# Mutating a nanobody against a Bacillales glyoxalase

The target was a glyoxalase from Bacillales: MDNYIGLNHVQVSGPKGKDKIAIEFYEGVLGFKQIAKPESLKARGGAWFEIGNNQQLHYGVEDEFTAAKKAHPAFEVKSLETLKNILKNKNYDYKIDDLLPHADRIFVNDPFGNRLEFMELK

The starting nanobody, numbered sequentially like the target, was: EVQLVESGGGLVQAGGSLRLFCAASGFTFSKYHMAWLRQAPGKRREWVAYIDSDGFKLYADSVRDRFTISRDNAKNTVSLQMNSLKPEDTAIYFCAAGNKWPLFRRDVDKYFDHWGQGTQVTVSS

Co-folded model of the target and the binder:
């Protein structure tokens, strides 16, 4: 089946009233560039970001938010070492995982407990 | 004078339940984020459960689905219901308060301004 083009975006969610904290993390720490939401969706809160390769991350607001236990997006990066240095300088924690034979990767939680994977292919 | 006073600790058999309480005074409780942290013998202090001033809750993976944090702003209390206790939960449990966002930081302790003295929880096999 070759009907699919690829991913348009991924979404993570967080609690009501925390958009500033989300933007400080996704743009201020991770360096994703915030982009405008369509006018019809602005009242919902949240924020949208470019992440490269014509793909986006959407941060959405949920009442009674609870982070998933396992479900998470994974991002390819040019340099995991660059990302580790950014996280250290911003006083954010990360966990190294070296179980994949063909990639280095780390796991990071956003401020609300969403699991994020960052990987550099070998 | 700011005070956080923990209570409700004790000895319990594995599989049992315990409820911790923390009574707060000397600050505007409703404006502070509250947390429970724990320290086992010979180990670093780790956060266990967090509840912000708006009621958003988050738990460490090791206690998720077993522990429940709650707060009562009218009584200036925070509590931790601990179910299905395991020997690995044995620790001194601390109540802490802060007004900065502490989660997933490398040095979480510096994001809390006020600490209780701790209450011992011992879970026997």

All structures and outcomes here are computed predictions, and none has been tested experimentally.

1. The first variant combined L58->I in the binder's CDR2 with R106->E in CDR3. L58 had rested against target F112 and G113, while R106 lay against target K88, N91, Y92 and D93 and paired its backbone with that of N91. Predicted binding was far weaker, so the starting design remained the current lead. The variant could not be placed reliably on the target, and either the charge reversal or the differently branched isoleucine may have been responsible.

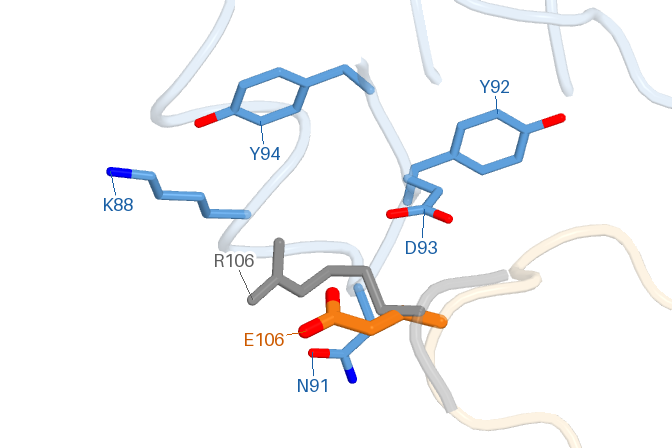
R106->E beside target K88, N91, Y92 and D93, with the old side chain gray, the new one orange and target residues blue. The close-ups each come from a single predicted structure, whose polar contacts are dashed; the discussion ignores those that don't recur across predictions.

2. F104->L changed a CDR3 residue that touched target N109, P111 and G113 and shared a backbone hydrogen bond with D93. The variant underperformed in silico. Leucine sat against target K90 and Y92 instead, without that bond. Other contacts shifted too: binder R106 gained a salt bridge to target D93, while binder R105 let go of target K90 and Y92. The aromatic ring probably helped hold the loop in register.

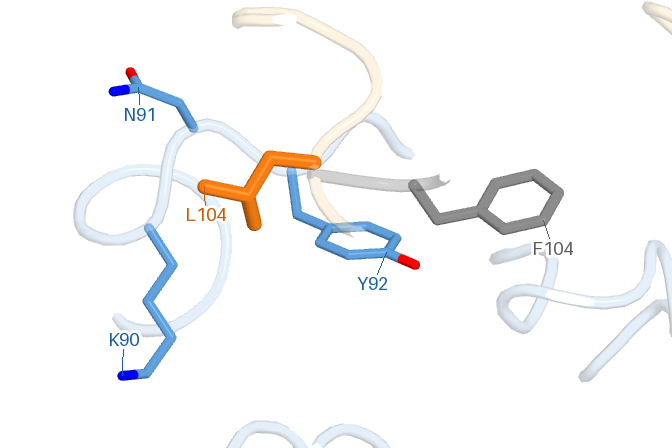
F104->L near target K90, N91 and Y92, with the old binder laid onto the new pose.

3. Next came K31->D, W101->V and P102->Y. Of the old residues, only W101 had steady contacts, covering target K18, I21, P111 and F112 and hydrogen bonding to the P111 backbone. Predicted binding was about the same, and the current lead was kept. Neither D31 nor V101 engaged the target consistently, and Y102 only grazed target E24. The contacts did not explain why losing so broad a patch made so little difference.

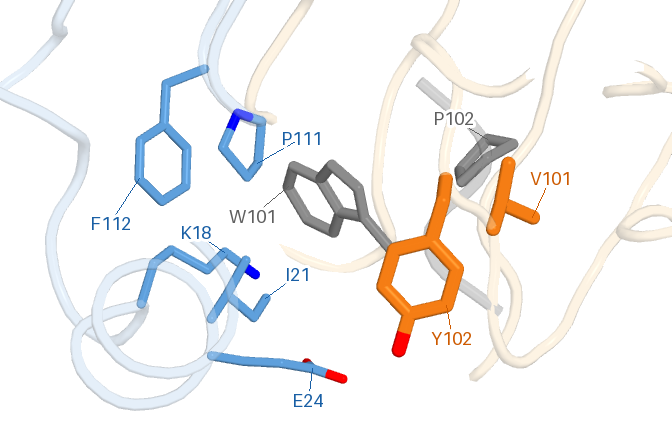
W101->V and P102->Y with target K18, I21, E24, P111 and F112.

4. W101->V and P102->Y were tried again, now with Y111->L, which removed a hydrogen bond to target N91. This produced a predicted gain, and all three mutations entered the current lead. V101 and L111 made no lasting contacts, but Y102 settled against target Y92, D110 and P111 and hydrogen bonded to the N109 backbone. Binder D107 also picked up target N91. The seated tyrosine plausibly helped, although this variant differed from the previous one at both 31 and 111, so no single mutation could be credited.

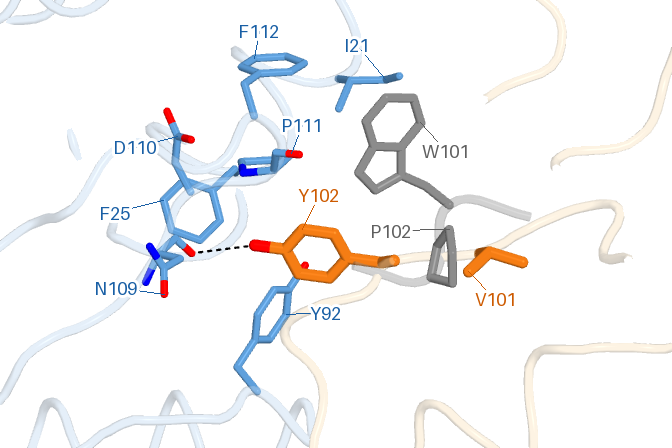
W101->V and P102->Y among target I21, F25, Y92, N109, D110 and P111.

5. Y102->K, F104->E and R106->Y altered the middle of CDR3. Y102 had occupied the site around target Y92 and P111, F104 lay against target N109, P111 and G113, and R106 held target K88, N91 and D93. The result was expected to be a much weaker binder. No dependable pose emerged, but exchanging two rings for charged groups may have been costly, since charges resist being stripped of water.

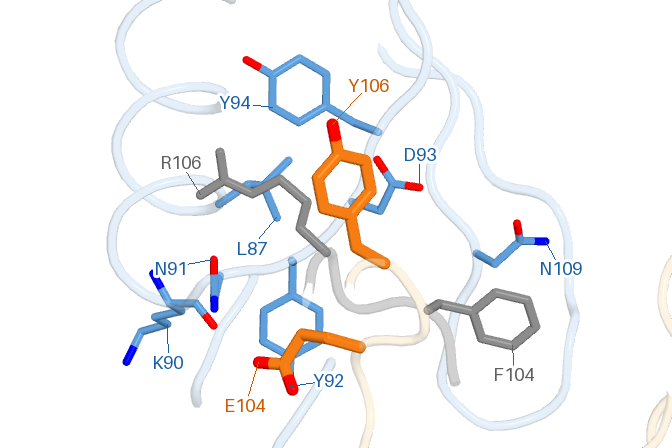
F104->E and R106->Y near target N91, Y92, D93 and N109, with the variant laid onto the earlier design's pose.

6. F104->Y added a hydroxyl to the ring touching target N109, P111 and G113, and D109->E lengthened a binder residue with no regular target contact. Predicted binding was stronger, and both were carried forward. Y104 kept the backbone bond to target D93 and still met N109 and G113, though no longer P111. Binder V101 now reached target I21, and binder Y102 reached target F25. Since E109 stayed out of contact, the tyrosine seemed the likelier contributor, but it was not tested alone.

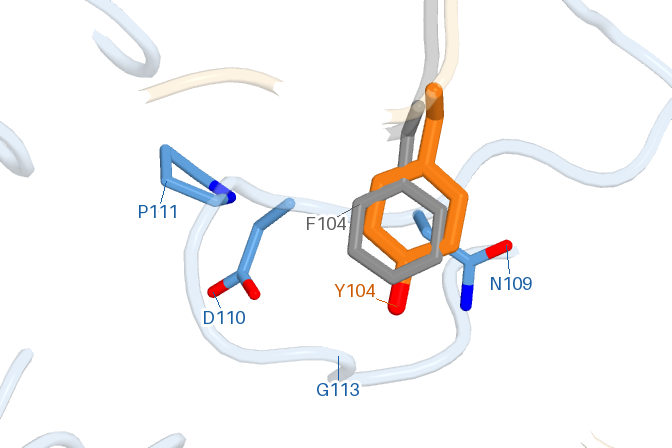
F104->Y beside target N109, D110, P111 and G113.

7. D107->T replaced a binder aspartate that leaned on target N91 and hydrogen bonded to it. The predicted loss was large. Threonine still bonded to N91, but binder R106 lost hydrogen bonds to target N91 and the K88 backbone, and binder V101 left target I21. New packing elsewhere did not compensate. The aspartate's charge or shape may have organized the neighboring loop in a way that a neutral, branched side chain could not.

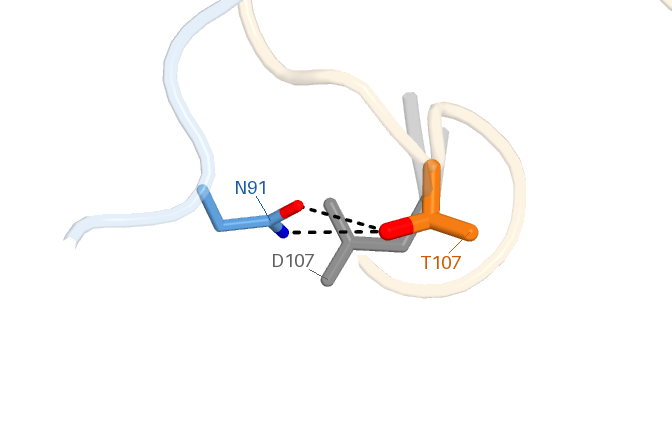
D107->T next to target N91.

8. L58->D put a charge where the binder touched target F112. Alongside it, Y102->F removed the hydroxyl from a residue that contacted target F25, Y92, D110 and P111 and bonded to the N109 backbone. This variant badly underperformed in silico and had no trustworthy placement. A carboxylate against a nonpolar ring and a missing hydrogen bond were both plausible causes, and the pairing could not separate them.

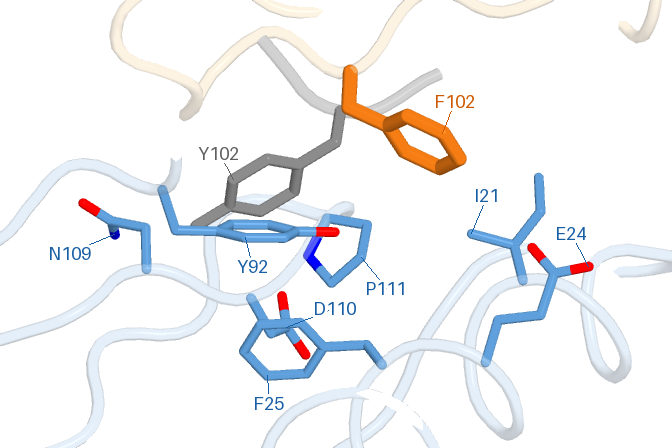
Y102->F among target F25, Y92, N109, D110 and P111.

9. Y104->H tested a smaller, more polar ring where tyrosine met target N109 and G113. Predicted binding fell sharply. Histidine preserved the backbone bond to target D93 and the N109 contact but did not reach G113. Nearby, binder Y102 lost its bond to target N109 and its contact with D110. This suggested that the two tyrosines worked together, with a full-sized ring at 104 helping to seat the one at 102.

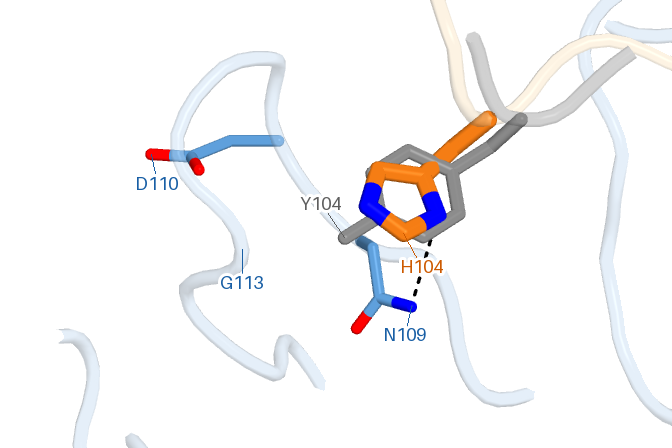
Y104->H with target N109, D110 and G113.

10. Y102->N shortened the residue spanning target F25, Y92, D110 and P111, while R105->Y replaced an arginine that lay on target Y92 and bonded to the K90 backbone. The pair was expected to give a weaker binder. N102 hydrogen bonded to target Y92 and touched P111, but gave up F25, D110 and the N109 bond. Y105 spread over target K90, N91 and Y92 without the arginine's hydrogen bond. Extra packing by binder Y104 apparently could not offset these changes.

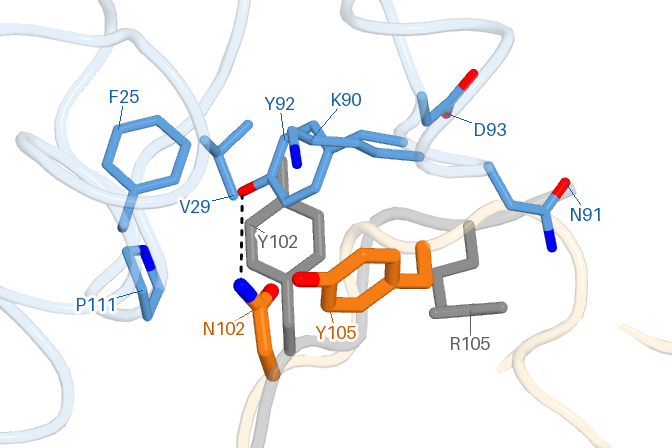
Y102->N and R105->Y near target F25, K90, N91, Y92 and P111.

11. K100->G removed a CDR3 side chain that had no steady contact with the target. The variant outperformed the current lead in silico and took its place. Glycine made no contact either, but further along the loop, the backbones of R105 and R106 gained hydrogen bonds to target D93, and R106 settled against target N91. Glycine allows backbone angles that other residues disfavor, which may have let the loop fit more closely.

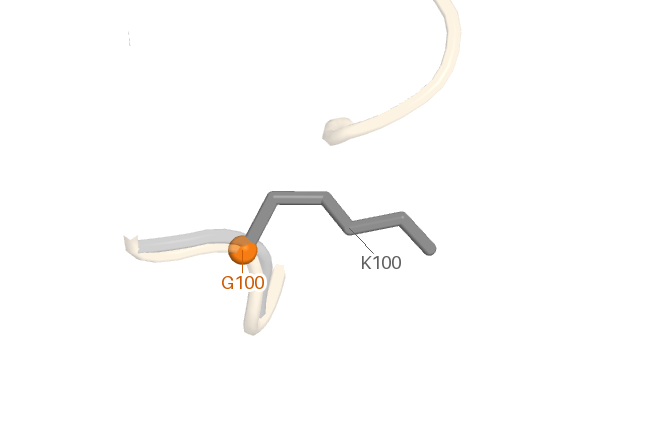
K100->G, with no target residue close enough to be drawn.

12. Y102->T was a single mutation of the tyrosine that touched target F25, Y92, D110 and P111 and bonded to N109. It brought a predicted loss. Threonine retained only target Y92 and P111, and binder R105 lost its new bond to target D93. Although threonine also carries a hydroxyl, it was probably too short to fill the site and reach the N109 backbone.

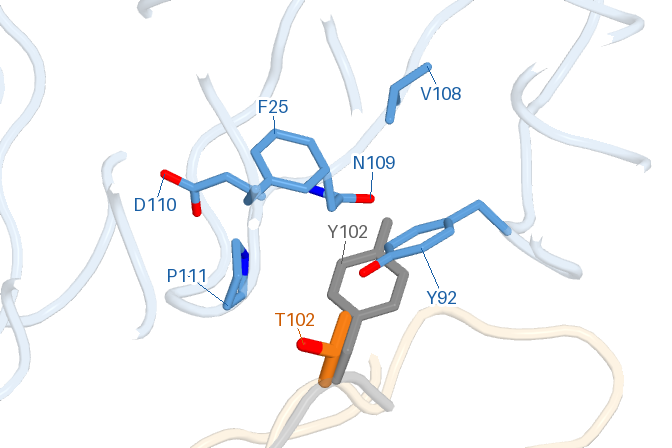
Y102->T among target F25, Y92, N109, D110 and P111.

13. D54->Y, Y102->P and Y104->M came together. D54 in CDR2 had formed a salt bridge with target K18, and the two tyrosines had covered the surface around target Y92 and N109. Predicted binding was much weaker, and the pose was too uncertain to read contacts from. Removing a charge pair and both rings at once likely left too little to anchor the binder.

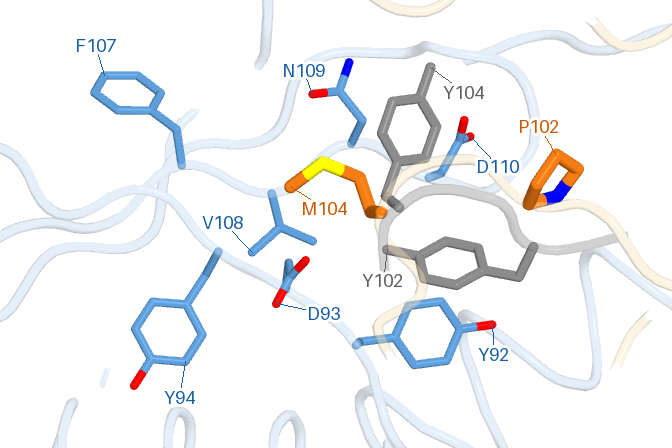
Y104->M and Y102->P near target Y92, D93, V108, N109 and D110.

14. Y102->P and Y104->F restored the starting residues in place of the tyrosines around target N109, and D107->R reversed the charge facing target N91. A large predicted loss followed. F104 kept the contacts of Y104, but neither P102 nor R107 held on to the target, and binder R105 and R106 lost their backbone bonds to target D93. The vacated contacts at 102 and 107 were the likeliest causes.

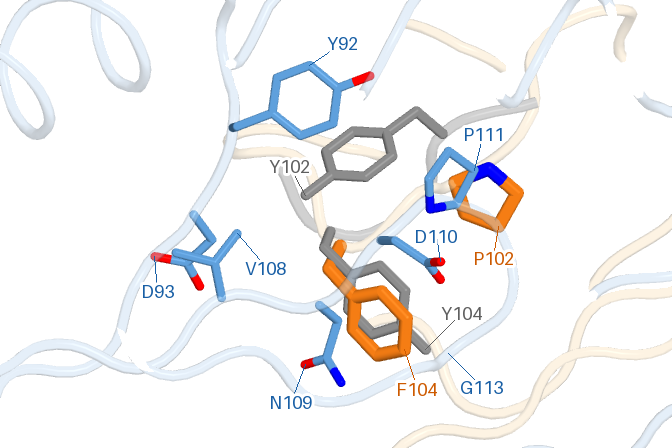
Y104->F and Y102->P with target Y92, D93, N109, P111 and G113.

15. This variant carried F56->M, Y102->I and R106->T. F56 had touched target P15 and F112, Y102 had filled its site beside target F25 and Y92, and R106 had bonded to target N91 and D93. It was expected to be a far weaker binder. M56 kept both partners, whereas I102 reached only target Y92 and P111, and T106 retained just the backbone pairing with target N91. That pattern pointed toward the CDR3 mutations, without isolating either.

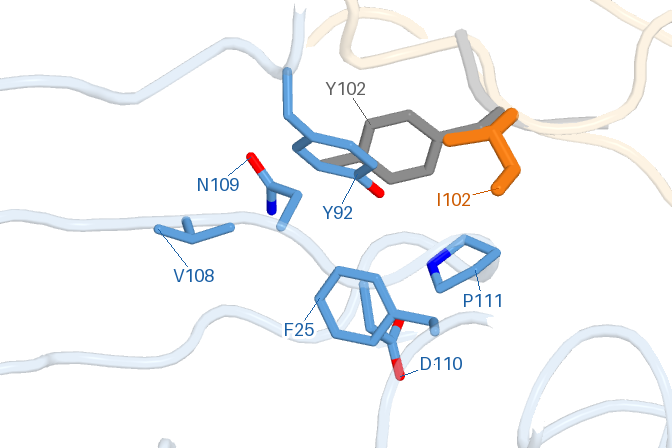
Y102->I beside target F25, Y92, N109, D110 and P111.

16. Y102->P and Y104->F were then made with binder D107 left intact, again replacing the tyrosines that met target N109 and its surroundings. The variant underperformed by a wide margin in silico. P102 had no stable contact, while F104 kept target N109 and the D93 backbone bond. The earlier D107->R was therefore not needed for a large predicted loss. Proline may have been especially costly now that binder W101 was no longer there to cover target P111.

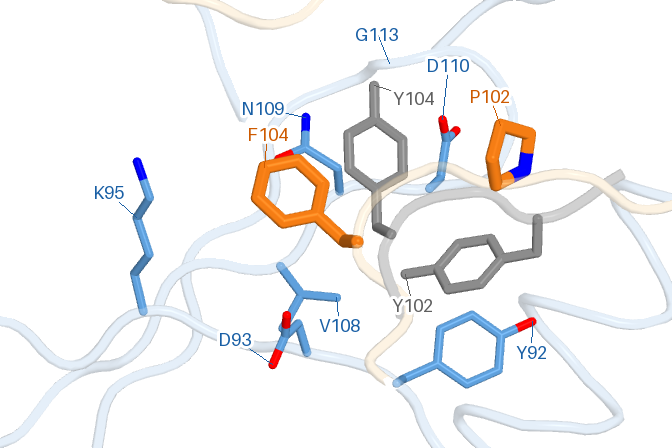
Y104->F and Y102->P near target Y92, D93, N109, D110 and G113.

17. Y102->R put a long, charged side chain in place of the ring lying against target F25, Y92, D110 and P111. Predicted binding was far weaker. The arginine turned toward target I21 and formed a salt bridge with E24, and binder R105 and R106 lost their backbone bonds to target D93. The new charge pair seemed a poor exchange for leaving the tyrosine's site empty.

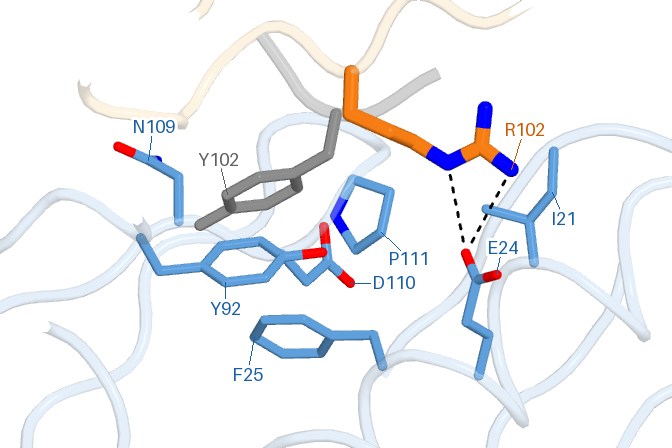
Y102->R with target I21, E24, F25, Y92 and P111.

The best design was variant 11, which carried K100->G, W101->V, P102->Y, F104->Y, D109->E and Y111->L. Its interface was modelled with confidence, and its predicted binding was far stronger than that of the starting nanobody.

Its sequence was: EVQLVESGGGLVQAGGSLRLFCAASGFTFSKYHMAWLRQAPGKRREWVAYIDSDGFKLYADSVRDRFTISRDNAKNTVSLQMNSLKPEDTAIYFCAAGNGVYLYRRDVEKLFDHWGQGTQVTVSS

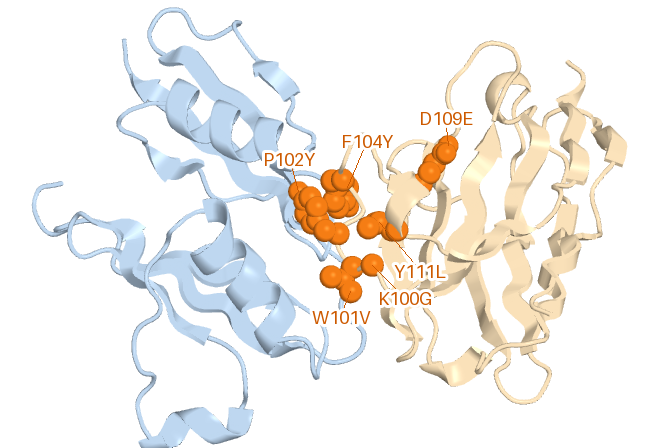
The final complex, with the target pale blue, the binder pale orange and the side chains that differ from the start as orange spheres.

For this target, the predictions favored a CDR3 built around two tyrosines. At binder position 102, tyrosine combined packing on target F25, Y92, D110 and P111 with a hydrogen bond to the N109 backbone. At 104, a six-membered aromatic ring suited target N109 and G113 better than leucine or histidine did. Binder R105, R106 and D107 tied the loop to target K90 through D93, largely by hydrogen bonds, and glycine at 100 appeared to help indirectly.

Outside CDR3, the favored design kept acidic D52 and D54 against target K18, nonpolar F56 and L58 against target F112, and framework R64 and D65 against target K69, although none of these was mutated alone. The predictions argued against short or charged side chains at 102, smaller ones at 104 and threonine at 107. Every variant that replaced binder R105 or R106 also lost ground in silico, always alongside other mutations, so the predictions favored keeping both arginines.